Designing an antibody fragment against ribosomal protein bS6

The target was bS6, a protein of the small ribosomal subunit, from the Microgenomates group of bacteria. Its binding site lay mostly across a set of strands, with a helix on one side and the end of the chain nearby. The binder was an antibody Fv, made of one heavy-chain and one light-chain variable domain. Residues are numbered sequentially along each chain, not by an antibody numbering scheme.

Target sequence: MQKYELTLVLDGKDSAAKKKAVTESIEKIVALGKGKINKANEWGVRDLAYKIGKSTSGVYLHFPLELETEVAQNLLAKIRANEDIIRHLLVKQGR

Starting binder: VH: EVQLLESGGGLVQPGGSLRLSCAASGFRLKTQFLAWVRQAPGKGLEWVSLLNLFIGQSYYADSVKGRFTISRDNSKNTLFLQMNRLRVEDTAVYFCVRIDVFRGPQMDLWGRGTLVTVSS VL: DIQMTQSPSTLSASVGDRVTMTCRASQTIDSSLAWYQQKPGKAPKLLIYQANKLQSGIPSRFSGSGSGTEFTLTISSLQPDDVATYYCQQNWQGFTFGLGTKVEIK

Co-folded model of the target and the binder:
């Protein structure tokens, strides 16, 4: 098990239902891989310093995780496939 | 007008400690992703540490974990890197950077760097 | 960790030449790649993000391409101001830089 921090950026105008669906998708992947999810957080909508495509604001979701390396790779593949996720930052705490 | 400025580098013996500072101007640190990146003389770039200032969580490269501590003082708008048990291989220019997660994540703002030399 | 391999390590060209350098990832990183320019004694400067998007304020002679594991930075017409070392960086999982490509004028 290694510690990871996952930050996701969604469109700031996304519905609560979309945010919940993304959160549940992350939770499902972690559970199937027998990982651990610590307290997930949403810290609201932030205006962007710059326009990127159509988006002018983002909502940030944060997940402190404990995962095996293989599960982290599966998680990244699922994040890539999810069109509601604009960006991710996955940082390994290292061993 | 937006700047990061590092200070606190210098010469130190192996096993010693040093504290780097990074003063931000033109923006507030409070809700940013900040990092330290280093470059050994004549070598490439290596990520060292990251601080997620939204939640106060810190992260470290394996090469420095347990020896380095990233922190901040919001009242002084300043990021710090406390470096303990320094080794010769820690010799590098240390850059303070801002990470733009929304567009990337990528390092969109760099300080000028501060040189740390670890030598007996 | 994801390893980033840049080639060539040094590239010499004349003013006005089209210059191309490559960066390879040890696994797929989709388009999670940035390019940085570093002049001697200076901090790196972001040129390209997300493999092919030009950072604000960067001259249009710079362009990036690629996805997956293979990426290219191109300077369409080399200028004296472009003498620098160029680094690629993946940000798919953590941060890893290539060792750089040094660009020189003949």
């Amino acid at each position: 098990m290694q510690k990871y921090e996952l930050t996701l950026v969604l469109d700031g105008k996304d519905s609560a239902a979309k945010k919940k669906a993304v959160t549940e998708s992350i939770e499902k992947i972690v559970a199937l891989g027998k990982g651990k999810i610590n307290k997930a957080n949403e810290w609201g909508v932030r205006d962007l310093a710059y326009k990127i495509g159509k988006s002018t604001s983002g909502v940030y979701l944060h997940f402190p995780l404990e995962l095996e390396t293989e599960v982290a790779q599966n998680l990244l593949a699922k994040i890539r496939a999810n069109e509601d996720i604009i960006r991710h930052l996955l940082v390994k705490q290292g061993r | 007008e937006v700047q990061l400025l590092e200070s606190g580098g210098g010469l130190v013996q192996p096993g010693g400690s040093l504290r780097l500072s990074c003063a931000a101007s033109g923006f507030r640190l409070k809700t940013q992703f900040l990092a330290w990146v280093r470059q050994a003389p004549g070598k490439g770039l290596e990520w060292v540490s990251l601080l997620n200032l939204f939640i106060g969580q810190s992260y470290y490269a394996d090469s420095v974990k347990g020896r380095f501590t990233i922190s901040r003082d919001n009242s002084k708008n300043t990021l710090f890197l406390q470096m303990n048990r320094l080794r010769v291989e820690d010799t590098a220019v240390y850059f303070c950077v801002r990470i733009d997660v929304f567009r990337g994540p990528q390092m969109d703002l760099w300080g000028r760097g501060t040189l740390v030399t670890v030598s007996s | 960790d994801i390893q980033m391999t840049q080639s060539p390590s040094t590239l010499s060209a004349s003013v006005g030449d089209r210059v191309t350098m490559t960066c390879r990832a040890s696994q797929t990183i989709d388009s999670s790649l940035a390019w940085y320019q570093q002049k001697p004694g200076k901090a790196p400067k972001l040129l390209i993000y997300q493999a092919n998007k030009l950072q604000s304020g960067i001259p249009s002679r710079f362009s990036g391409s690629g996805s997956g594991t293979e990426f290219t930075l191109t300077i369409s017409s080399l200028q004296p101001d472009d003498v620098a070392t160029y680094y690629c960086q993946q940000n798919w999982q953590g941060f890893t830089f290539g060792l750089g490509t040094k660009v020189e004028i003949k």

Every structure and outcome here came from computer prediction, and none was measured in an assay. Each step altered the best design so far, called the working design, and was compared with it.

At the start, the heavy chain covered the target's Trp43, Leu89 and Val91 and reached its acidic Glu5. Light-chain CDR3 ran along the target's strand at His88 and Leu90 and touched the helix carrying Gln73, Leu76 and Arg80.

The first step combined heavy-chain Leu50Phe, Asn52Leu, Arg98Tyr and Arg103Lys, which together reduced predicted binding. In CDR2, Leu50 had grazed the target's Val91 and Asn52 had rested on its Trp43. In CDR3, Arg103 had lain against the target's Tyr50, while Arg98 had no lasting contact. The variant could not be placed reliably on the target, so the loss could not be traced to any one change. All four were dropped.

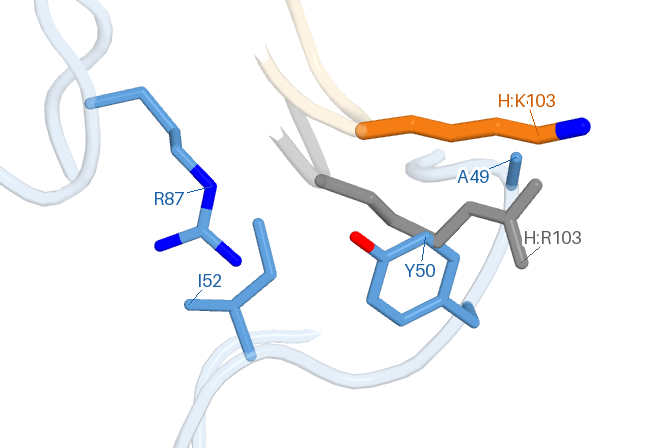
Heavy-chain Arg103Lys near target Ala49, Tyr50, Ile52 and Arg87, with the old side chain in gray, the new one in orange and the target's residues in blue. The close-ups each come from a single predicted structure, whose polar contacts are dashed; the text follows the consensus of the predictions, so the two can differ.

With heavy-chain Arg103Glu, the modelled grip on the target neither tightened nor loosened. Reversing a charge without a clear penalty suggested that the arginine's contact with the target's Tyr50 contributed little, although the variant's position was too uncertain to show what glutamate did. Arg103 stayed.

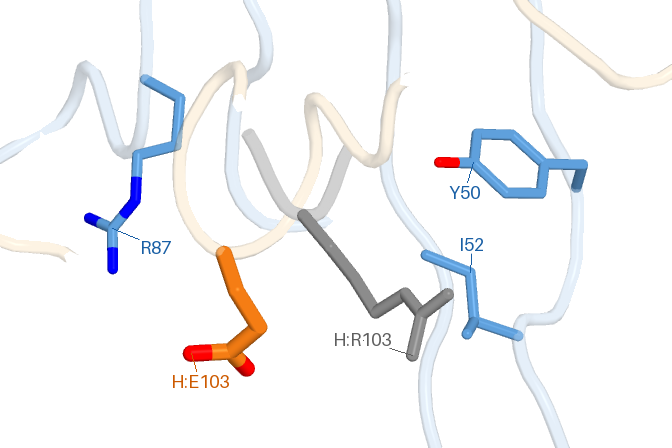
Heavy-chain Arg103Glu near target Tyr50, Ile52 and Arg87.

Heavy-chain Ile55Lys, Arg98Lys and Arg103Trp, together with light-chain Gln93Arg, weakened predicted binding. Heavy-chain Ile55 had sat against the target's Trp43 and His62, and light-chain Gln93 had hydrogen-bonded to its Gln73 while touching Leu76 and Leu90. Putting charges into these largely uncharged surroundings may have been costly, but with four changes and no dependable structure, that remained a guess. The set was discarded.

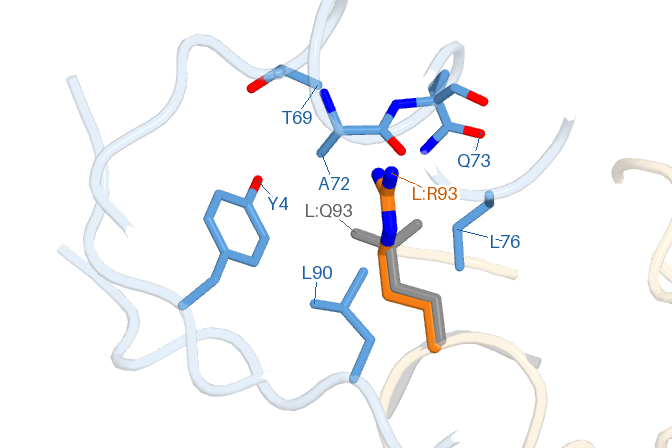
Light-chain Gln93Arg, with the variant laid onto the earlier design's pose, near target Gln73, Leu76 and Leu90.

According to the model, heavy-chain Tyr59Arg probably lowered affinity. This CDR2 tyrosine had hydrogen-bonded to the target's Glu5 and leaned on both Glu5 and Val91. Arginine might seem a natural partner for glutamate, but no reliable arrangement emerged. Perhaps a position that also faced valine needed a more hydrophobic side chain. The change was not kept.

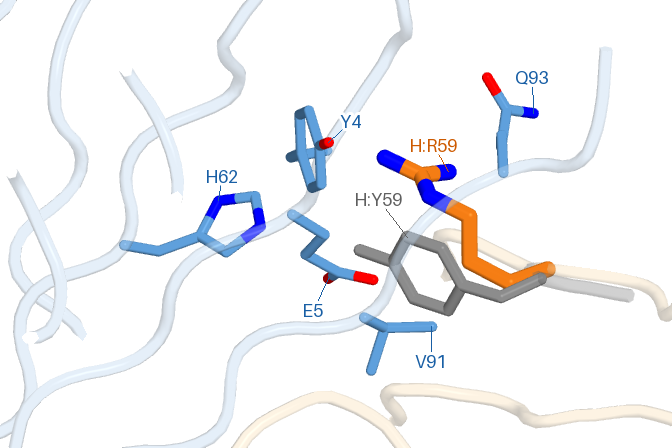
Heavy-chain Tyr59Arg near target Tyr4, Glu5, His62, Val91 and Gln93.

The binder carrying heavy-chain Ser58Thr roughly matched the working design in predicted binding. The serine had only brushed the target's Gln93, so an added methyl group plausibly had little to act on, though the variant's placement was uncertain. The starting sequence remained the working design.

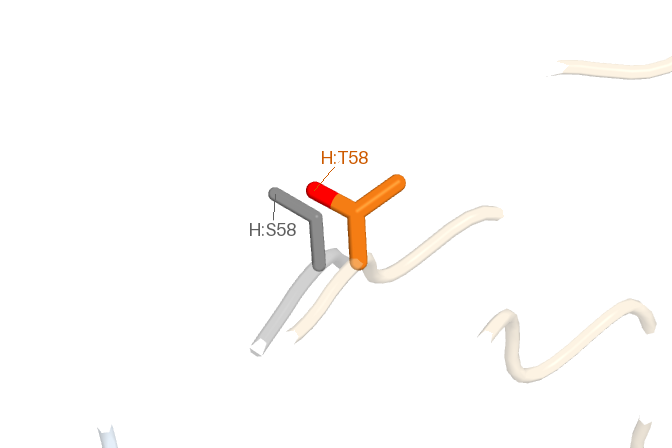
Heavy-chain Ser58Thr, with no target residue close enough to be drawn.

In this binder, heavy-chain Gln57Arg boosted predicted binding. The glutamine, in CDR2, had hardly reached the target's Glu5, whereas the longer, positively charged arginine formed a salt bridge with it. Heavy-chain Phe33 and Phe54 also came to rest on the target's Tyr60, while hydrogen bonds from heavy-chain Tyr59 to Glu5 and from light-chain Gln93 to Gln73 were lost. The new charge pair was a likely source of the gain, and the variant became the working design.

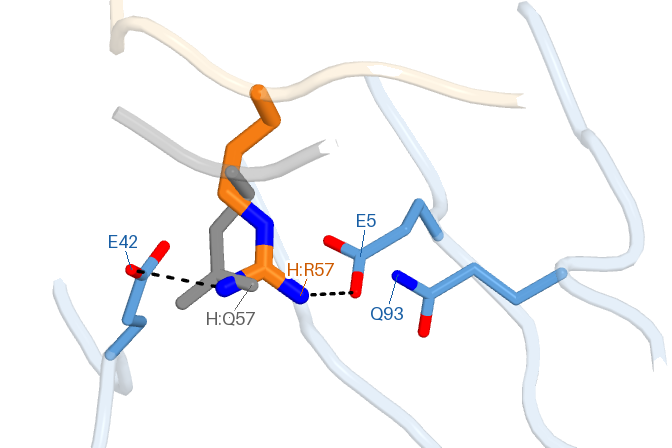
Heavy-chain Gln57Arg near target Glu5, Glu42 and Gln93.

In the variant with heavy-chain Phe102Gly and light-chain Ser32Tyr, the computed grip tightened. The CDR3 phenylalanine had covered a patch including the target's Val9, Ile52 and Ile86, with a backbone hydrogen bond to Arg87, and glycine gave up nearly all of this. In light-chain CDR1, however, a serine that had scarcely met the target's His88 became a tyrosine that lay against it and hydrogen-bonded to both its side chain and its backbone. Heavy-chain Asn52 gained hydrogen bonds to the target's Glu5 and His62, and heavy-chain Arg57 lost its salt bridge. The tyrosine offered the easier explanation, but neither change was tested alone. Both were carried forward.

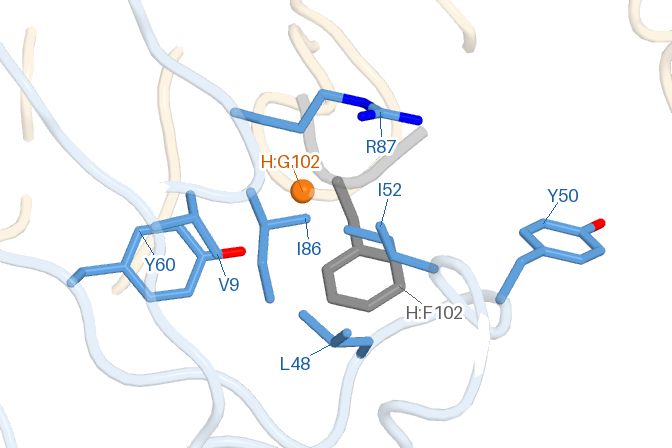
Heavy-chain Phe102Gly near target Val9, Leu48, Ile52, Tyr60 and Arg87.

Light-chain Gly94Ala and Phe95Leu together weakened predicted binding severely. In this part of CDR3, the glycine had made a backbone-to-backbone hydrogen bond with the target's Leu90, and the phenylalanine had covered its Leu89 and Val91. The variant yielded no trustworthy complex. A methyl group may have disturbed the backbone pairing, or leucine may have covered the hydrophobic surface less well. Neither change was retained.

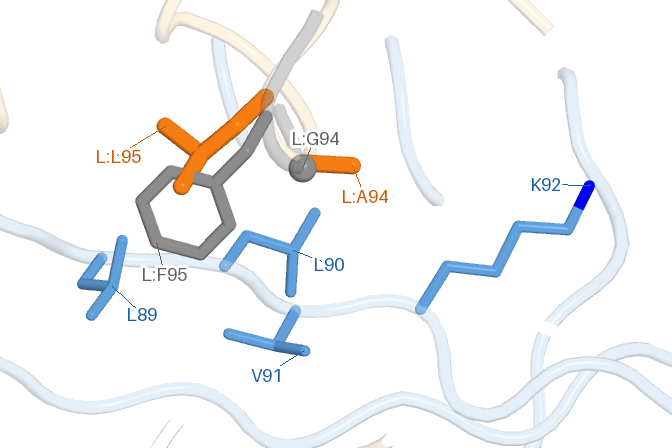
Light-chain Gly94Ala and Phe95Leu near target Leu89, Leu90, Val91 and Lys92.

The model indicated that heavy-chain Tyr59Ile probably raised affinity. By now the tyrosine touched the target's Tyr4, Glu5 and Gln93 and was again hydrogen-bonded to Glu5. Isoleucine gave up that bond but settled against Glu5, Val91 and Gln93. Heavy-chain Arg57 recovered its salt bridge with Glu5, while heavy-chain Asn52 lost its new hydrogen bonds. A compact hydrophobic side chain seemed to suit this spot beside valine better than tyrosine or arginine had, and isoleucine joined the working design.

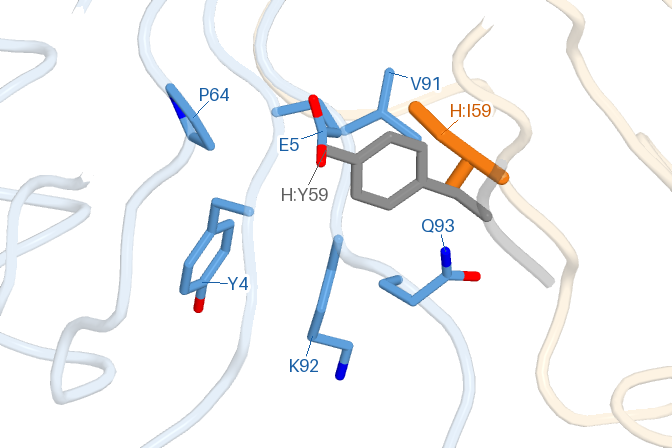
Heavy-chain Tyr59Ile near target Glu5, Pro64, Val91 and Gln93.

The binder with heavy-chain Gly104Tyr fell short of the working design in modelled binding. Tyrosine pressed against the target's Arg87, which the CDR3 glycine had only skimmed. At the same time, light-chain Gln50 lost contact with Arg87, and light-chain Tyr32 lost its hydrogen bond to the backbone of the target's His88. The ring apparently gained its contact at the light chain's expense, so glycine was kept.

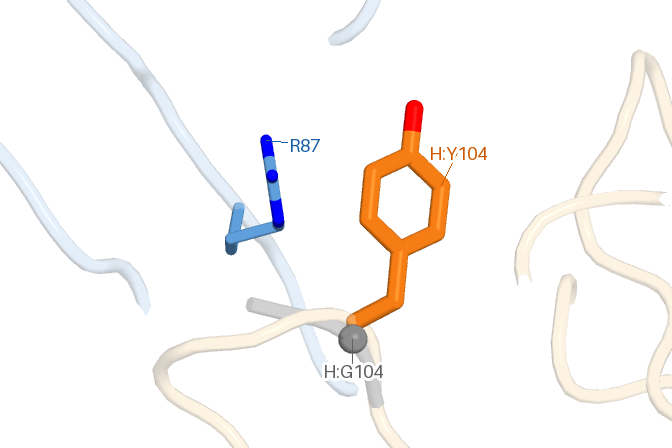
Heavy-chain Gly104Tyr beside target Arg87.

In this binder, heavy-chain Gly102Pro did not appreciably alter predicted binding. Unlike the nearly detached glycine, proline lay on the target's Leu48 and Tyr60 and made a backbone hydrogen bond to Arg87. Light-chain Tyr32 also replaced light-chain Asp30 against the target's Arg80. The added contacts did not explain the unchanged outcome, but like the earlier removal of phenylalanine, it suggested that packing at position 102 was dispensable. Glycine remained.

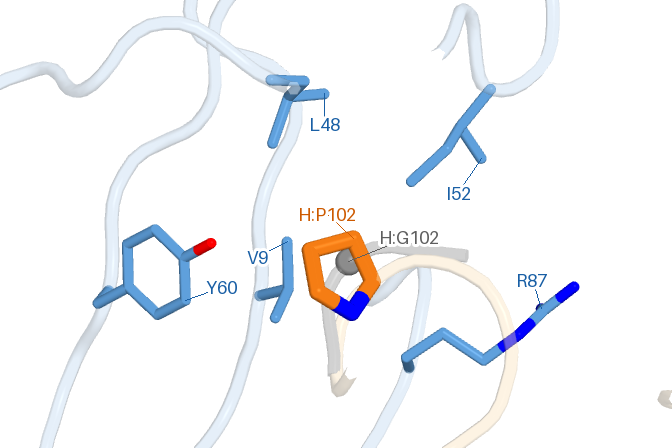
Heavy-chain Gly102Pro near target Val9, Leu48, Ile52, Tyr60 and Arg87.

With heavy-chain Asp108Phe, the predicted grip loosened. Neither residue made steady contact with the target, but heavy-chain Arg103 lost a backbone hydrogen bond to the target's Arg87. An aspartate at the base of heavy-chain CDR3 often helps to hold the loop's shape, so the effect may have been indirect. The change was rejected.

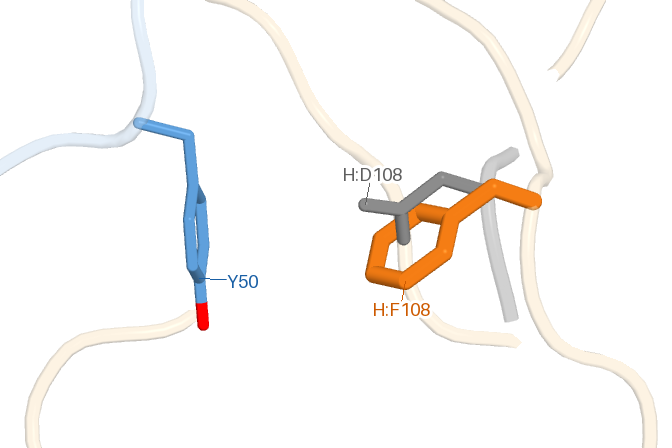
Heavy-chain Asp108Phe with target Tyr50.

Heavy-chain Ser58Thr, Val101Ile and Pro105Phe, combined with light-chain Ser31Asp, improved predicted binding. In heavy-chain CDR3, Pro105 had touched only the target's Leu89, whereas phenylalanine spread across Thr7, Val9, Arg87, His88 and Leu89. Heavy-chain Val101 had rested on the target's Tyr60 and Leu89, and isoleucine now met Trp43 and Tyr60, adding a backbone hydrogen bond to the latter. Heavy-chain Thr58 simply kept the backbone hydrogen bond that serine by then made to the target's Gln93.

In light-chain CDR1, the previously unengaged position 31 gained a salt bridge and a backbone hydrogen bond with the target's Arg87. Heavy-chain Asp62 also paired with the target's Lys92, while a few contacts elsewhere lapsed. Fuller coverage of the strands and better charge matching were both plausible causes, but no single change could be credited. All four entered the working design.

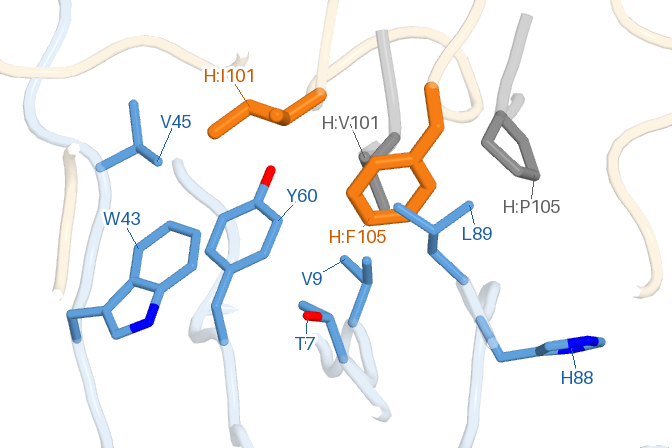
Heavy-chain Pro105Phe and Val101Ile near target Thr7, Val9, Trp43, Tyr60, His88 and Leu89.

By the model's estimate, light-chain Tyr32Glu probably lowered affinity. Glutamate formed a salt bridge with the target's Arg87 but surrendered the tyrosine's packing on Arg87 and His88 and its hydrogen bonds to His88. Heavy-chain Phe105 also lost contact with Arg87, and light-chain Asp31 lost its backbone bond to it. Another acid beside an already paired arginine seemed a poor trade for a ring that both packed and bonded. Tyrosine stayed.

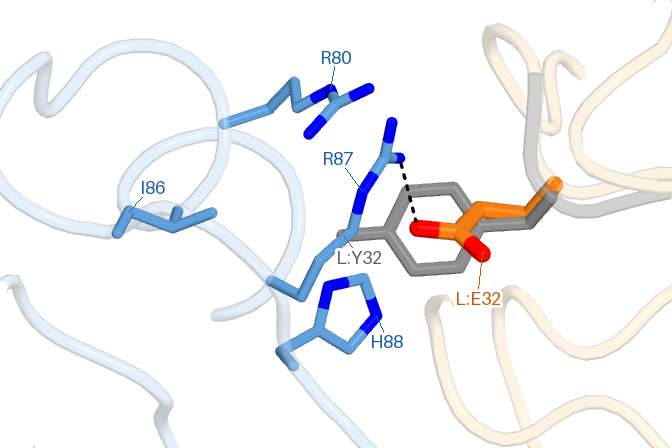
Light-chain Tyr32Glu near target Arg80, Ile86, Arg87 and His88.

The binder carrying heavy-chain Arg57His was about level with the working design in computed binding. Histidine lost the contact with the target's Pro64 but still lay against Glu5, with a hydrogen bond in place of the salt bridge. This suggested that a polar partner that actually engaged Glu5, as the original glutamine had hardly done, mattered more than a full charge. Arginine was retained.

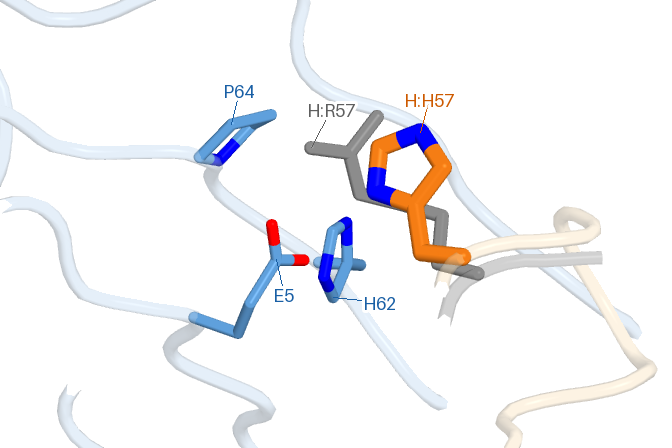
Heavy-chain Arg57His near target Glu5, His62 and Pro64.

In this binder, light-chain Gly94Ile sharply reduced predicted binding. The backbone hydrogen bond to the target's Leu90 survived, and isoleucine even added contact with its Lys92. Heavy-chain Phe105 left the target's Arg87, while new contacts appeared around its Ala49 and Tyr50. These shifts did not account for so large a loss. Since alanine here had also been part of a steep decline, the loop may have needed glycine's small size or backbone freedom. The change was dropped.

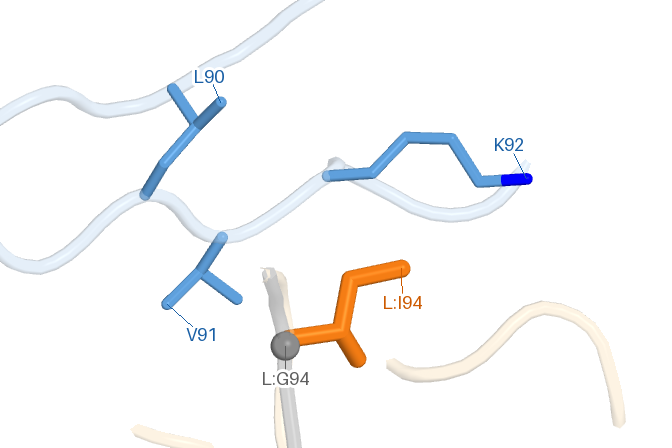
Light-chain Gly94Ile near target Leu90, Val91 and Lys92.

For the variant with light-chain Asp30Tyr and Tyr32Trp, the modelled grip loosened. Tyrosine at position 30 still touched the target's Arg80 but could not replace the aspartate's salt bridge. Tryptophan at position 32 still covered the target's Arg87 and His88 but made no hydrogen bonds to His88. Light-chain Asp31 also lost its bonds to Arg87, and light-chain Gln93 its bond to the target's Gln73. Packing alone appeared insufficient along this polar edge, though the two changes could not be separated. Both were discarded.

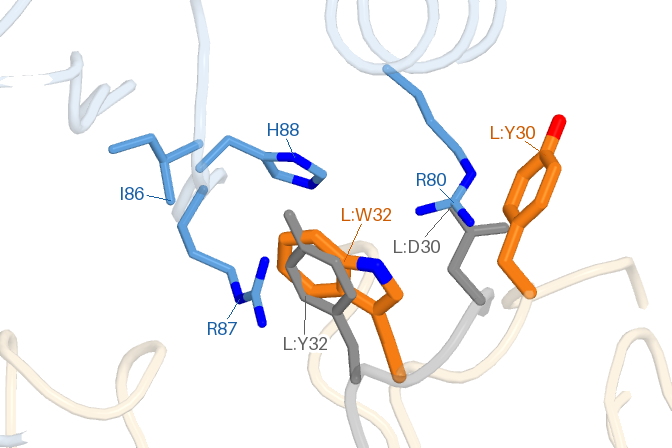
Light-chain Tyr32Trp and Asp30Tyr near target Arg80, Ile86, Arg87 and His88.

Heavy-chain Ile59Tyr, a return to the starting residue, greatly weakened predicted binding. Tyrosine touched the target's Glu5, Val91 and Gln93 just as isoleucine had, and regained the hydrogen bond to Glu5. Around it, however, heavy-chain Arg57 left the target's Pro64, and heavy-chain Tyr60 and Asp62 lost hydrogen bonds to the backbone of the target's Gly94 and Arg95. The larger ring may have kept this part of the heavy chain from seating against the target's tail. Isoleucine was kept.

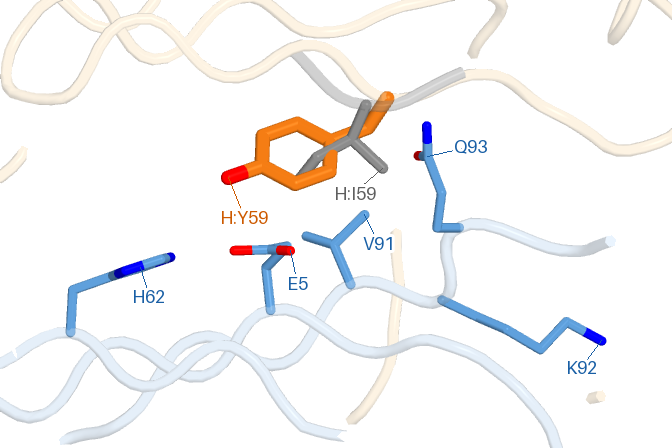
Heavy-chain Ile59Tyr near target Glu5, His62, Val91, Lys92 and Gln93.

The best design overall therefore carried heavy-chain Gln57Arg, Ser58Thr, Tyr59Ile, Val101Ile, Phe102Gly and Pro105Phe, with light-chain Ser31Asp and Ser32Tyr. It was predicted to bind far better than the starting design, and its interface was modelled with confidence.

Final binder: VH: EVQLLESGGGLVQPGGSLRLSCAASGFRLKTQFLAWVRQAPGKGLEWVSLLNLFIGRTIYADSVKGRFTISRDNSKNTLFLQMNRLRVEDTAVYFCVRIDIGRGFQMDLWGRGTLVTVSS VL: DIQMTQSPSTLSASVGDRVTMTCRASQTIDDYLAWYQQKPGKAPKLLIYQANKLQSGIPSRFSGSGSGTEFTLTISSLQPDDVATYYCQQNWQGFTFGLGTKVEIK

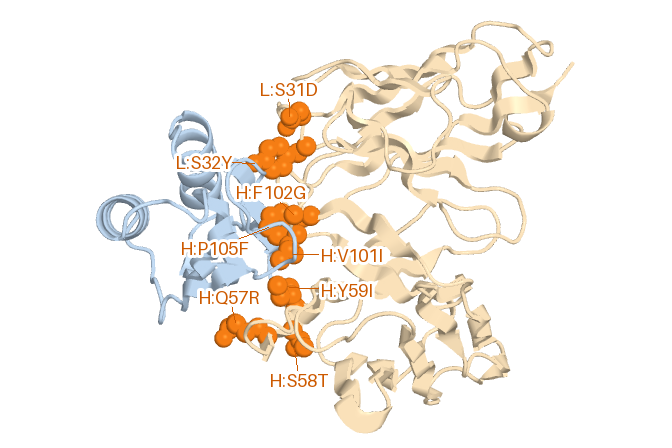
The whole final complex, with the target in pale blue, the binder in pale orange and the side chains that differ from the start as orange spheres.

Taken together, the predictions favored a hydrophobic center with well-matched polar partners around it. The target's Val9, Trp43, Tyr60, Leu89 and Val91 were covered by aromatic and branched side chains, including heavy-chain Phe33, Ile101 and Phe105 and light-chain Phe95, although these were not tested singly. The best-supported choices were isoleucine at heavy-chain 59 beside the target's Val91, and glycine at light-chain 94 for backbone pairing with its Leu90. At the edges, the predictions favored arginine or histidine at heavy-chain 57 for the target's Glu5, tyrosine at light-chain 32 for its His88, and aspartates at light-chain 30 and 31 for its Arg80 and Arg87.

They disfavored a side chain at light-chain 94, tyrosine or arginine at heavy-chain 59, and aromatic replacements for heavy-chain Gly104 or Asp108. They also disfavored trading away the hydrogen bonds of light-chain CDR1 for bulk or for another charge. A new contact was no guarantee of better predicted binding, particularly when neighboring residues lost theirs.